Substitutions in an antibody Fv directed at replication factor A protein 3

The target was replication factor A protein 3 from Agaricomycetes: MAEHVSTRVNSARLPQYVGRTVRLACKVLKLQGETALVEASDGGQVHVRLTRDANVTDTYIEVIGSVLDESTIKMMACINMGSHLNMQLVNDTIELVHDPRFMGRIF

The starting binder was an antibody Fv: VH: QVQLVQSGAEVKKPGSSVKVSCKASGYTFTNDKIHWVRQAPGQGLEWMGIINVKYRVRYYNQRFKGRVTITADESTSTAYMELSSLRSEDTAVYYCARQELYDIESIYWGQGTLVTVSS VL: DIVMTQTPLSLSVTPGQPASISCRSSQSLLVVDGENLLHWYLQKPGQSPQLLIYKASNRASGVPDRFSGSGSGTDFTLKISRVEAEDVGVYYCMQSLLHPYTFGQGTKLEIK

Co-folded model of the target and the binder:
């Protein structure tokens, strides 16, 4: 059963999702007022426009937001995820979810 | 021992292309980033771009916009950098450098490849 | 792009004397987790660059303890407590915070 809310992505997939709501697991690199620089699960850099009410406290977070362009997300919500996250496992899982050959197709 | 072995020196004419290879020895590409850095004679280091080998994610320095292509072949543990529309100012030593995906301290450099562009 | 500025660009040192090289970045390299994404490389004559110091102050494996790095934010320093003949070459700082990664101009260290 598929969830119809928002899709998890890495940085490489952002161009496909411009104008749509996504979930991005990432490591926070810098907080600069109204923006954050983050590193996605595939190592790509993403700029996040923070909400006024954003409570970014952890090194690892999941950003829920709308994709503005190939490297920028406007935050809608943030889930703080602690000081450790296995980004290789996260990224491998994201790539499996997006592979139509793997998801229910046998050749 | 981890080693990166690059292809040999090349002499090229303006307007042509060059493709430099960088082969890992003593390990297999797994969770690696491969950087490409060049150095013109008597000049400093200039970062050209990077590939995340496993996920095939690429980033290029925009100063080379449209002229550089970085690729990798996991089955042969070889990364490639191709520079097109060569000019005399592209004469340089080209280095590859291997880094584990999240670990800057694990970086290893190839021996360098001299590319000379002359008419 | 983050501009990295090294001073001096050339340094001539009597063997056994200390040396100090400064690197300034156009933006803070300090990450939220407390690390500085600033690294020092040495390129000896005829060789590939080699990592000396990573994340401002951490000595890479095999690097003698006469090399030390310090600084945070935008200002960083590499020190050699006692210069030896094998230390000749060009020293580069490099930032890995933001693509494109950028190097300083280099500091050529020579022995008097």
């Amino acid at each position: 059963m598929a969830e119809h809310v928002s899709t998890r992505v890495n940085s490489a997939r952002l161009p496909q999702y411009v104008g749509r709501t996504v979930r991005l697991a990432c490591k926070v690199l810098k907080l600069q007022g109204e923006t954050a620089l983050v590193e996605a699960s595939d190592g790509g850099q993403v700029h996040v426009r923070l909400t006024r009410d954003a409570n970014v406290t952890d090194t690892y977070i999941e950003v829920i937001g709308s994709v503005l362009d190939e490297s920028t997300i406007k935050m809608m919500a943030c889930i703080n995820m602690g000081s450790h996250l296995n980004m290789q496992l996260v990224n491998d899982t994201i790539e499996l979810v997006h592979d139509p050959r793997f998801m229910g197709r046998i050749f | 021992q981890v080693q990166l072995v690059q292809s040999g020196a090349e002499v090229k004419k303006p307007g042509s292309s060059v493709k430099v290879s960088c082969k890992a020895s003593g390990y297999t590409f797994t969770n690696d980033k491969i950087h490409w850095v060049r150095q013109a004679p008597g000049q400093g280091l200039e970062w050209m771009g990077i590939i995340n080998v496993k996920y095939r994610v690429r980033y290029y320095n925009q100063r080379f916009k449209g002229r550089v292509t970085i690729t990798a072949d996991e089955s042969t543990s070889t990364a490639y950098m191709e520079l097109s529309s060569l000019r005399s100012e592209d004469t340089a030593v080209y280095y590859c450098a291997r880094q584990e995906l999240y670990d800057i301290e694990s970086i290893y450099w190839g021996q360098g490849t001299l590319v000379t562009v002359s008419s | 792009d983050i501009v990295m500025t090294q001073t001096p660009l050339s340094l001539s040192v009597t063997p056994g004397q200390p040396a100090s090289i400064s690197c300034r970045s156009s933006q803070s390299l300090l990450v939220v987790d407390g690390e500085n994404l600033l690294h020092w490389y040495l390129q000896k004559p005829g060789q590939s660059p080699q990592l000396l110091i990573y994340k401002a102050s951490n000595r890479a494996s095999g690097v003698p303890d006469r090399f030390s790095g310090s600084g945070s934010g935008t200002d960083f320093t590499l020190k050699i407590s006692r210069v030896e003949a094998e230390d000749v070459g060009v020293y580069y700082c490099m930032q890995s915070l933001l693509h494109p990664y950028t190097f300083g101009q280099g500091t050529k260290l020579e022995i008097k």

Heavy- and light-chain residues are prefixed H: and L: and numbered sequentially along each chain; target residues have no prefix. These outcomes, like the structures behind them, were computed and have not been measured.

The site spanned strands, loops and helices. The light chain lay against the strands, where L:Val32 paired with the backbone of Leu29 and L:Asp33 formed a salt bridge with Lys27. The heavy chain met the loop residues Ser41 and Asp42 and a helical surface including Met87, Gln88, Asn91 and Asp92.

Design 1 combined H:p.Lys54Arg, H:p.Ile104Pro and L:p.His99Arg, and outperformed the starting Fv in silico. H:Arg54 only grazed Asp92, with which the lysine had formed a salt bridge. L:Arg99 gave up the histidine's backbone hydrogen bond and packing with Gln45, and neither residue at H:104 made steady contact. These losses did not explain the gain. All three substitutions were carried forward in the running best.

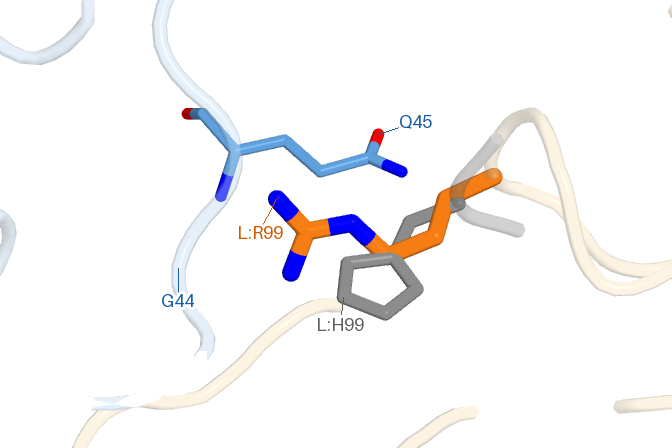
L:p.His99Arg is shown beside Gly44 and Gln45, with the old side chain gray, the new one orange and target residues blue. These views use one predicted model apiece and draw its polar contacts as dashes; the discussion ignores those that don't recur across predictions.

Design 2, with H:p.Val57Ile, L:p.Leu30Val and L:p.Arg99Tyr, roughly matched the running best in silico. H:Ile57 rested against Ala12 as valine had, L:Val30 remained peripheral, and L:Tyr99 restored packing with Gln45. Elsewhere, H:Tyr59 gained a hydrogen bond to the Gln45 backbone while H:Tyr55 lost its packing with Asn91. The changes may have offset one another, and none was kept.

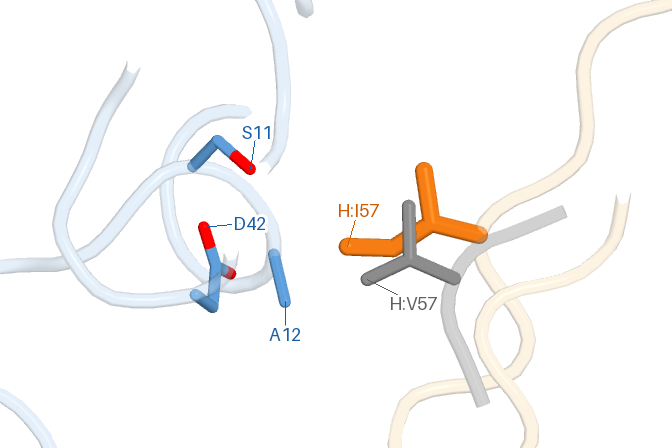
H:p.Val57Ile is shown with Ser11, Ala12 and Asp42.

With H:p.Asn52Tyr and L:p.Leu97Phe in design 3, the modelled interface deteriorated sharply. H:Asn52 had hydrogen-bonded to the Asp42 backbone, while L:Leu97 had lain against Lys30 and bonded through its backbone to Gln45. Aromatic rings may have been too bulky at one or both positions, but the variant could not be placed reliably, so its contacts were unknown. It was discarded.

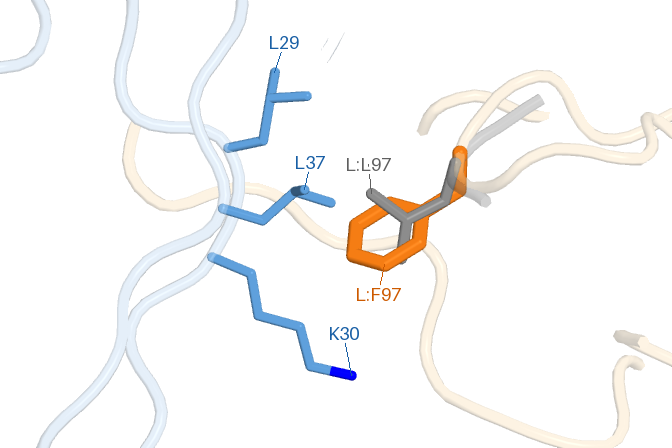
L:p.Leu97Phe is shown with Leu29, Lys30 and Leu37.

Design 4 introduced H:p.Asn31Phe, H:p.Tyr102Lys and L:p.Leu98Phe; it greatly underperformed in silico and was dropped. H:Asn31 and L:Leu98 had been marginal to the interface, whereas H:Tyr102, in CDR-H3, had hydrogen-bonded to the Ser41 backbone and leaned on Met87 and Gln88. Replacing that ring with a flexible, charged chain was a plausible cost, although no dependable complex emerged and either phenylalanine could have contributed.

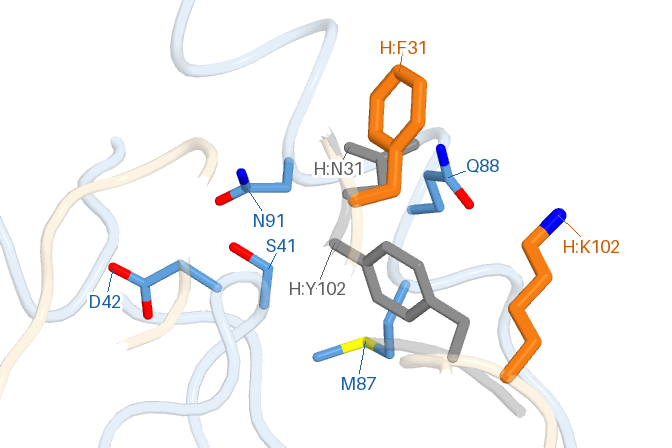
H:p.Tyr102Lys and H:p.Asn31Phe are shown with Ser41, Asp42, Met87, Gln88 and Asn91.

In design 5, H:p.Tyr102Ser and L:p.Val32Phe left the modelled interface about level with the running best. The small serine lost the tyrosine's contacts. L:Phe32 kept the backbone pairing with Leu29 and the contact with Val28, and left Lys30 to reach Leu31 and the stretch from Val56 to Thr59. This broader packing may have compensated for the missing tyrosine. Neither substitution was retained.

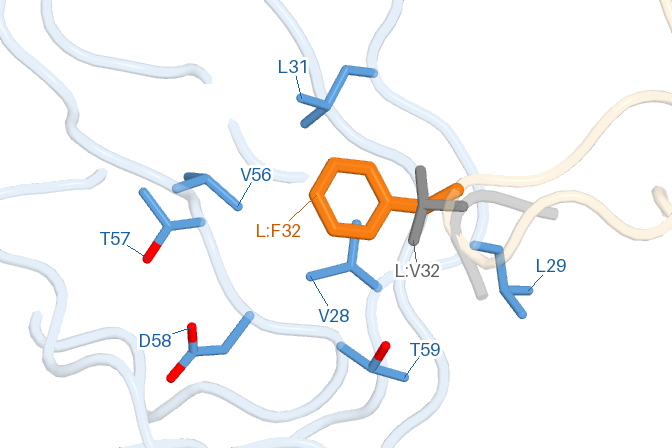
L:p.Val32Phe is shown with Val28, Leu29, Leu31 and Val56 to Thr59.

Design 6 paired H:p.Leu101Asn with L:p.Arg99Asp and fell far below the running best in silico. H:Leu101 had rested against Asp42, and L:Arg99 had just brushed Gln45. With no trustworthy model of the new contacts, the cause remained open: asparagine may have packed less well, or aspartate may have been unwelcome near an acidic loop. Both were set aside.

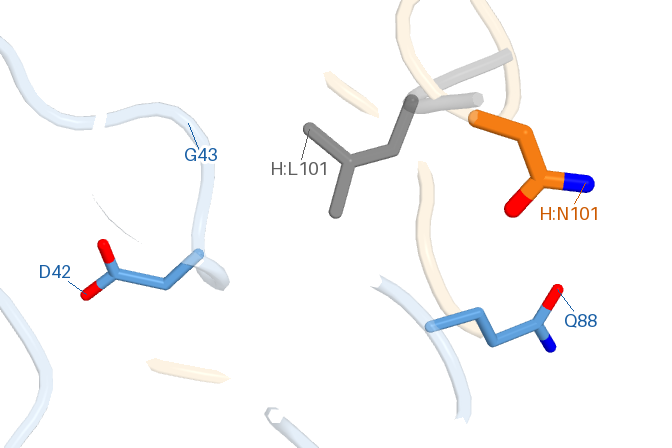
H:p.Leu101Asn is overlaid on the earlier design's pose, beside Asp42, Gly43 and Gln88.

H:p.Tyr55Arg and L:p.Asp33Glu made up design 7, whose modelled interface deteriorated severely. H:Tyr55, in CDR-H2, had nestled among Asp42, Asn91 and Glu95, hydrogen-bonding to Asn91. L:Asp33 had paired with Lys27 and touched Thr59. Arginine offered a charge complementary to its surroundings and glutamate preserved one, so shape and reach may have mattered more than charge. The binding mode was unresolved, and the running best stood.

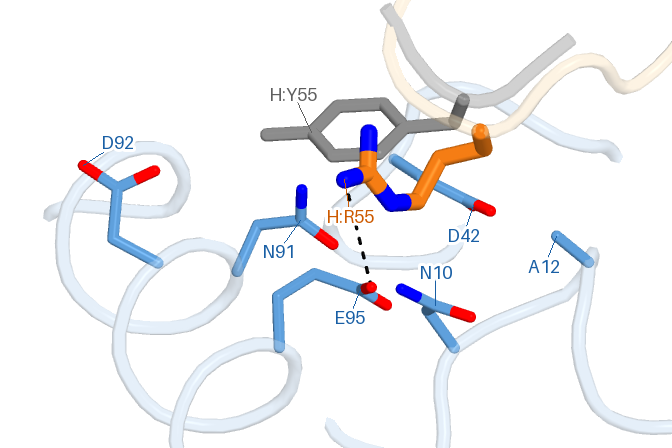
H:p.Tyr55Arg is shown with Asn10, Ala12, Asp42, Asn91, Asp92 and Glu95.

Design 8 carried H:p.Leu101Phe, H:p.Tyr102Leu and L:p.Arg99Ser, and underperformed by a wide margin in silico. It altered adjacent CDR-H3 residues that had met Ser41, Asp42, Met87 and Gln88, along with a slight light-chain contact at Gln45. Leucine had no hydroxyl to offer Ser41, and phenylalanine may have crowded Asp42, but the placement was too uncertain to check either idea. Nothing was carried forward.

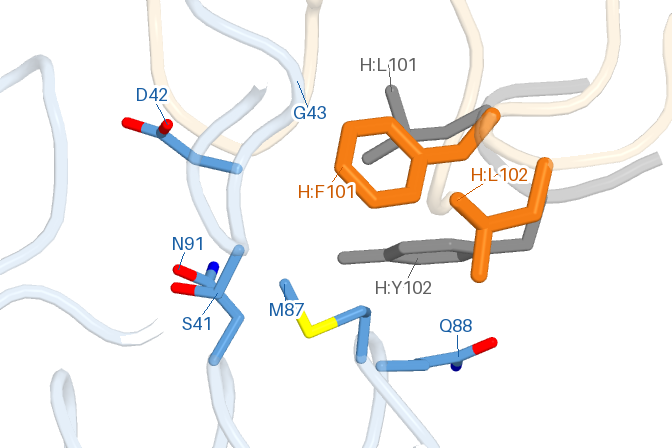
H:p.Tyr102Leu and H:p.Leu101Phe are shown with Ser41 to Gly43, Met87, Gln88 and Asn91.

With H:p.Val57Thr and H:p.Arg58Thr, the modelled interface improved, making design 9 the running best. Neither threonine made steady contact with the target, and the valine's packing against Ala12 was lost. Nearby H:Tyr55, however, gained hydrogen bonds to Asn10 and Glu95 while giving up its packing with Asn91. The benefit may therefore have been indirect, with the pair allowing the tyrosine to settle better among polar partners.

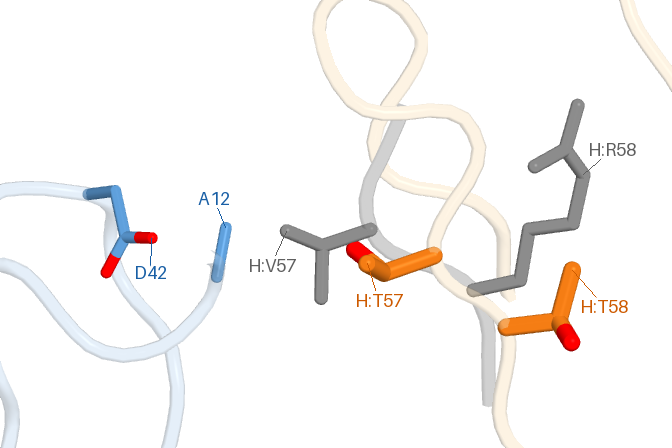
H:p.Val57Thr and H:p.Arg58Thr are shown with Ala12 and Asp42.

Design 10, bearing H:p.Leu101Thr and L:p.Leu97Tyr, greatly underperformed the new running best in silico and was not kept. The two leucines had lain against Asp42 and Lys30, respectively, and their replacements could not be located with confidence. As in design 3, an aromatic residue at L:97 accompanied a large loss, suggesting limited room there, although neither design tested it alone.

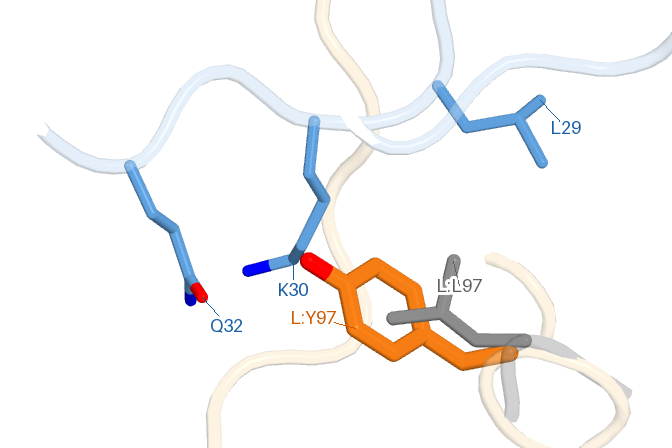
L:p.Leu97Tyr is overlaid on the earlier design's pose, beside Leu29, Lys30 and Gln32.

Design 11 brought together H:p.Asn31Gly, L:p.Ser28Thr and L:p.Glu35Gly, and the modelled interface deteriorated steeply, leaving no reliable arrangement of the partners. H:Asn31 had only skimmed Gln88, but the L:Ser28 backbone had bonded to Lys30, and L:Glu35 had formed a salt bridge with Lys27. Glycine removed that acidic group, and both glycines may have loosened their loops. The running best was unchanged.

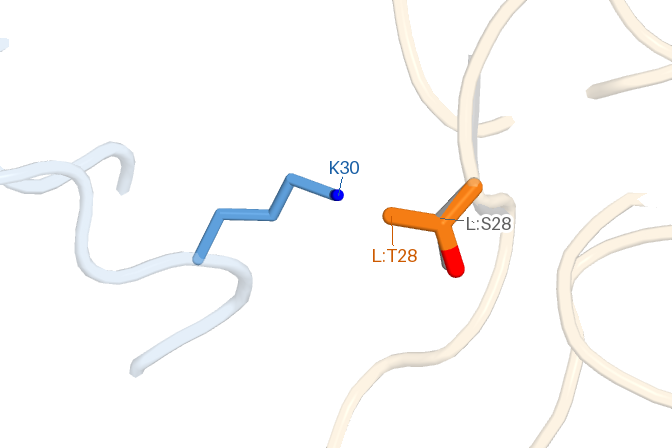
L:p.Ser28Thr is overlaid on the earlier design's pose, beside Lys30.

H:p.Tyr102Glu and L:p.Leu98Ile gave design 12, which also underperformed heavily in silico. H:Glu102 scarcely reached Gln88 and lost the tyrosine's hold on Ser41 and Met87. H:Tyr55 shifted too, exchanging its hydrogen bonds with Asn10 and Glu95 for bonding to Asp92. Closer packing of L:Ile98 against Leu37 apparently could not make up the difference, and the design was discarded.

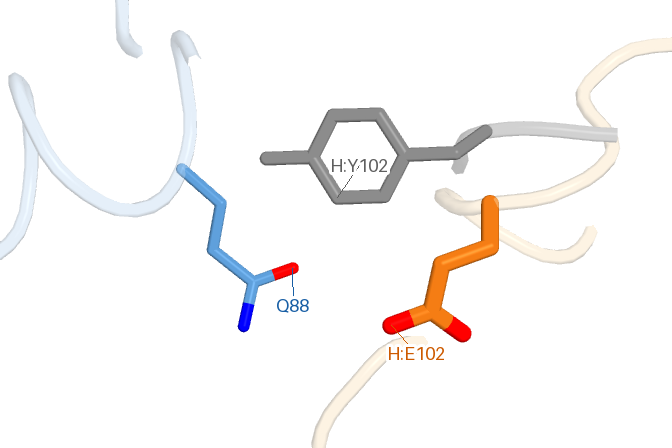
H:p.Tyr102Glu is shown beside Gln88, with the old binder overlaid on the new pose.

Design 13 combined H:p.Leu101Val with L:p.Val31Ile and outperformed the running best in silico, taking its place. H:Val101 only brushed Asp42 and Gly43, where leucine had packed against Asp42, and L:Ile31 lay against Leu29 as valine had. The larger isoleucine may have fitted that nonpolar neighbour better, or the shorter valine may have eased crowding, but the contacts did not settle the matter.

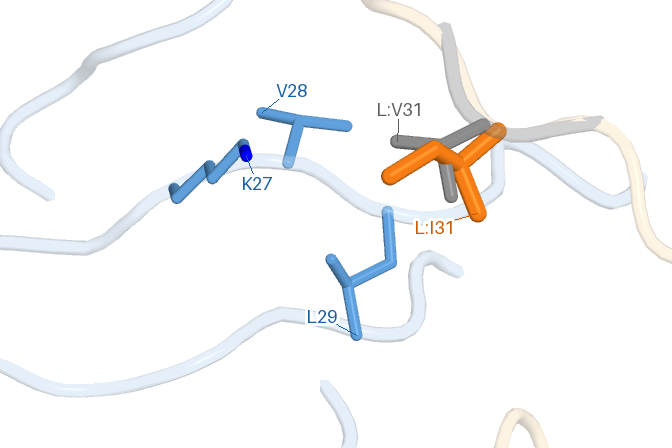
L:p.Val31Ile is shown with Lys27, Val28 and Leu29.

In design 14, H:p.Tyr102Leu and L:p.Asp33Leu made the modelled interface deteriorate greatly, and both were rejected. The tyrosine had hydrogen-bonded to the Ser41 backbone, and the aspartate had formed a salt bridge with Lys27. No credible pose was obtained, but a leucine side chain could supply neither interaction, which probably contributed to the loss.

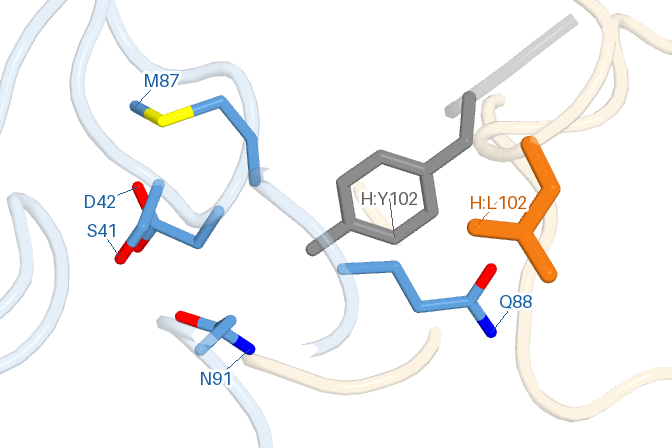
H:p.Tyr102Leu is overlaid on the earlier design's pose, beside Ser41, Asp42, Met87, Gln88 and Asn91.

Design 15 contained H:p.Tyr55Phe, the reversion L:p.Ile31Val and L:p.Leu97Ile, and it underperformed in silico. H:Phe55 preserved the ring's packing with Ala12, Asp42 and Glu95 but, lacking a hydroxyl, lost the hydrogen bonds to Asn10, Asn91 and Glu95. L:Val31 and L:Ile97 kept their predecessors' contacts, although L:Leu30 lost a backbone bond to Lys30 and L:Val32 its packing with Leu29. The missing hydroxyl was a likely cause, though not an isolated one.

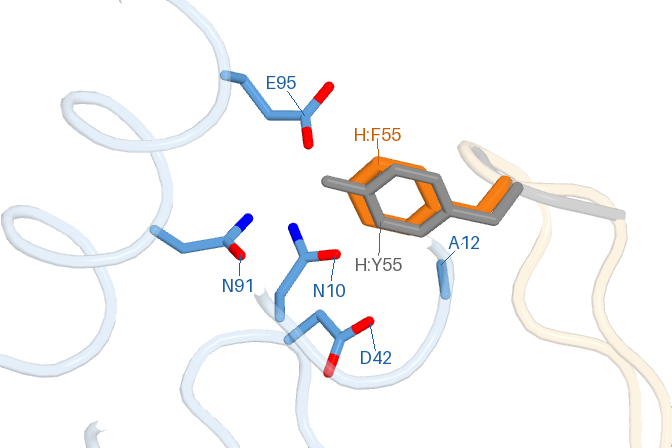
H:p.Tyr55Phe is shown with Asn10, Ala12, Asp42, Asn91 and Glu95.

The best overall was design 13, which far outperformed the starting Fv in silico and had a confidently predicted interface. It carried H:p.Lys54Arg, H:p.Val57Thr, H:p.Arg58Thr, H:p.Leu101Val, H:p.Ile104Pro, L:p.Val31Ile and L:p.His99Arg.

Its sequence was: VH: QVQLVQSGAEVKKPGSSVKVSCKASGYTFTNDKIHWVRQAPGQGLEWMGIINVRYRTTYYNQRFKGRVTITADESTSTAYMELSSLRSEDTAVYYCARQEVYDPESIYWGQGTLVTVSS VL: DIVMTQTPLSLSVTPGQPASISCRSSQSLLIVDGENLLHWYLQKPGQSPQLLIYKASNRASGVPDRFSGSGSGTDFTLKISRVEAEDVGVYYCMQSLLRPYTFGQGTKLEIK

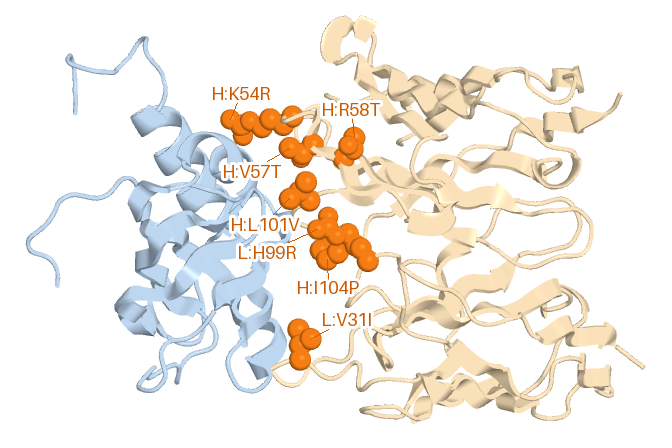
The final complex is shown with the target pale blue, the binder pale orange and side chains that differ from the start as orange spheres.

On the heavy chain, the predictions favored tyrosine at H:55, with its ring against Ala12 and Asp42 and its hydroxyl among Asn10, Asn91 and Glu95. They generally favored tyrosine at H:102 as well, spanning Ser41, Met87 and Gln88, although serine was tolerated alongside L:Phe32. H:Asn52 bonded to the Asp42 backbone, and in the final model H:Arg54 formed a salt bridge with Asp92. Threonines at H:57 and H:58 and valine at H:101 accompanied gains despite little direct contact.

On the light chain, the predictions favored acidic residues at L:33 and L:35 facing Lys27, nonpolar residues at L:31 and L:32 against Val28 and Leu29, and leucine at L:97 beside Lys30, supported by backbone hydrogen bonds to Leu29, Lys30 and Gln45. They argued against removing the H:55 hydroxyl, altering the acidic partners of Lys27, or placing aromatic rings at H:52, H:101 or L:97, with the caution that each of these substitutions was tested only in combination.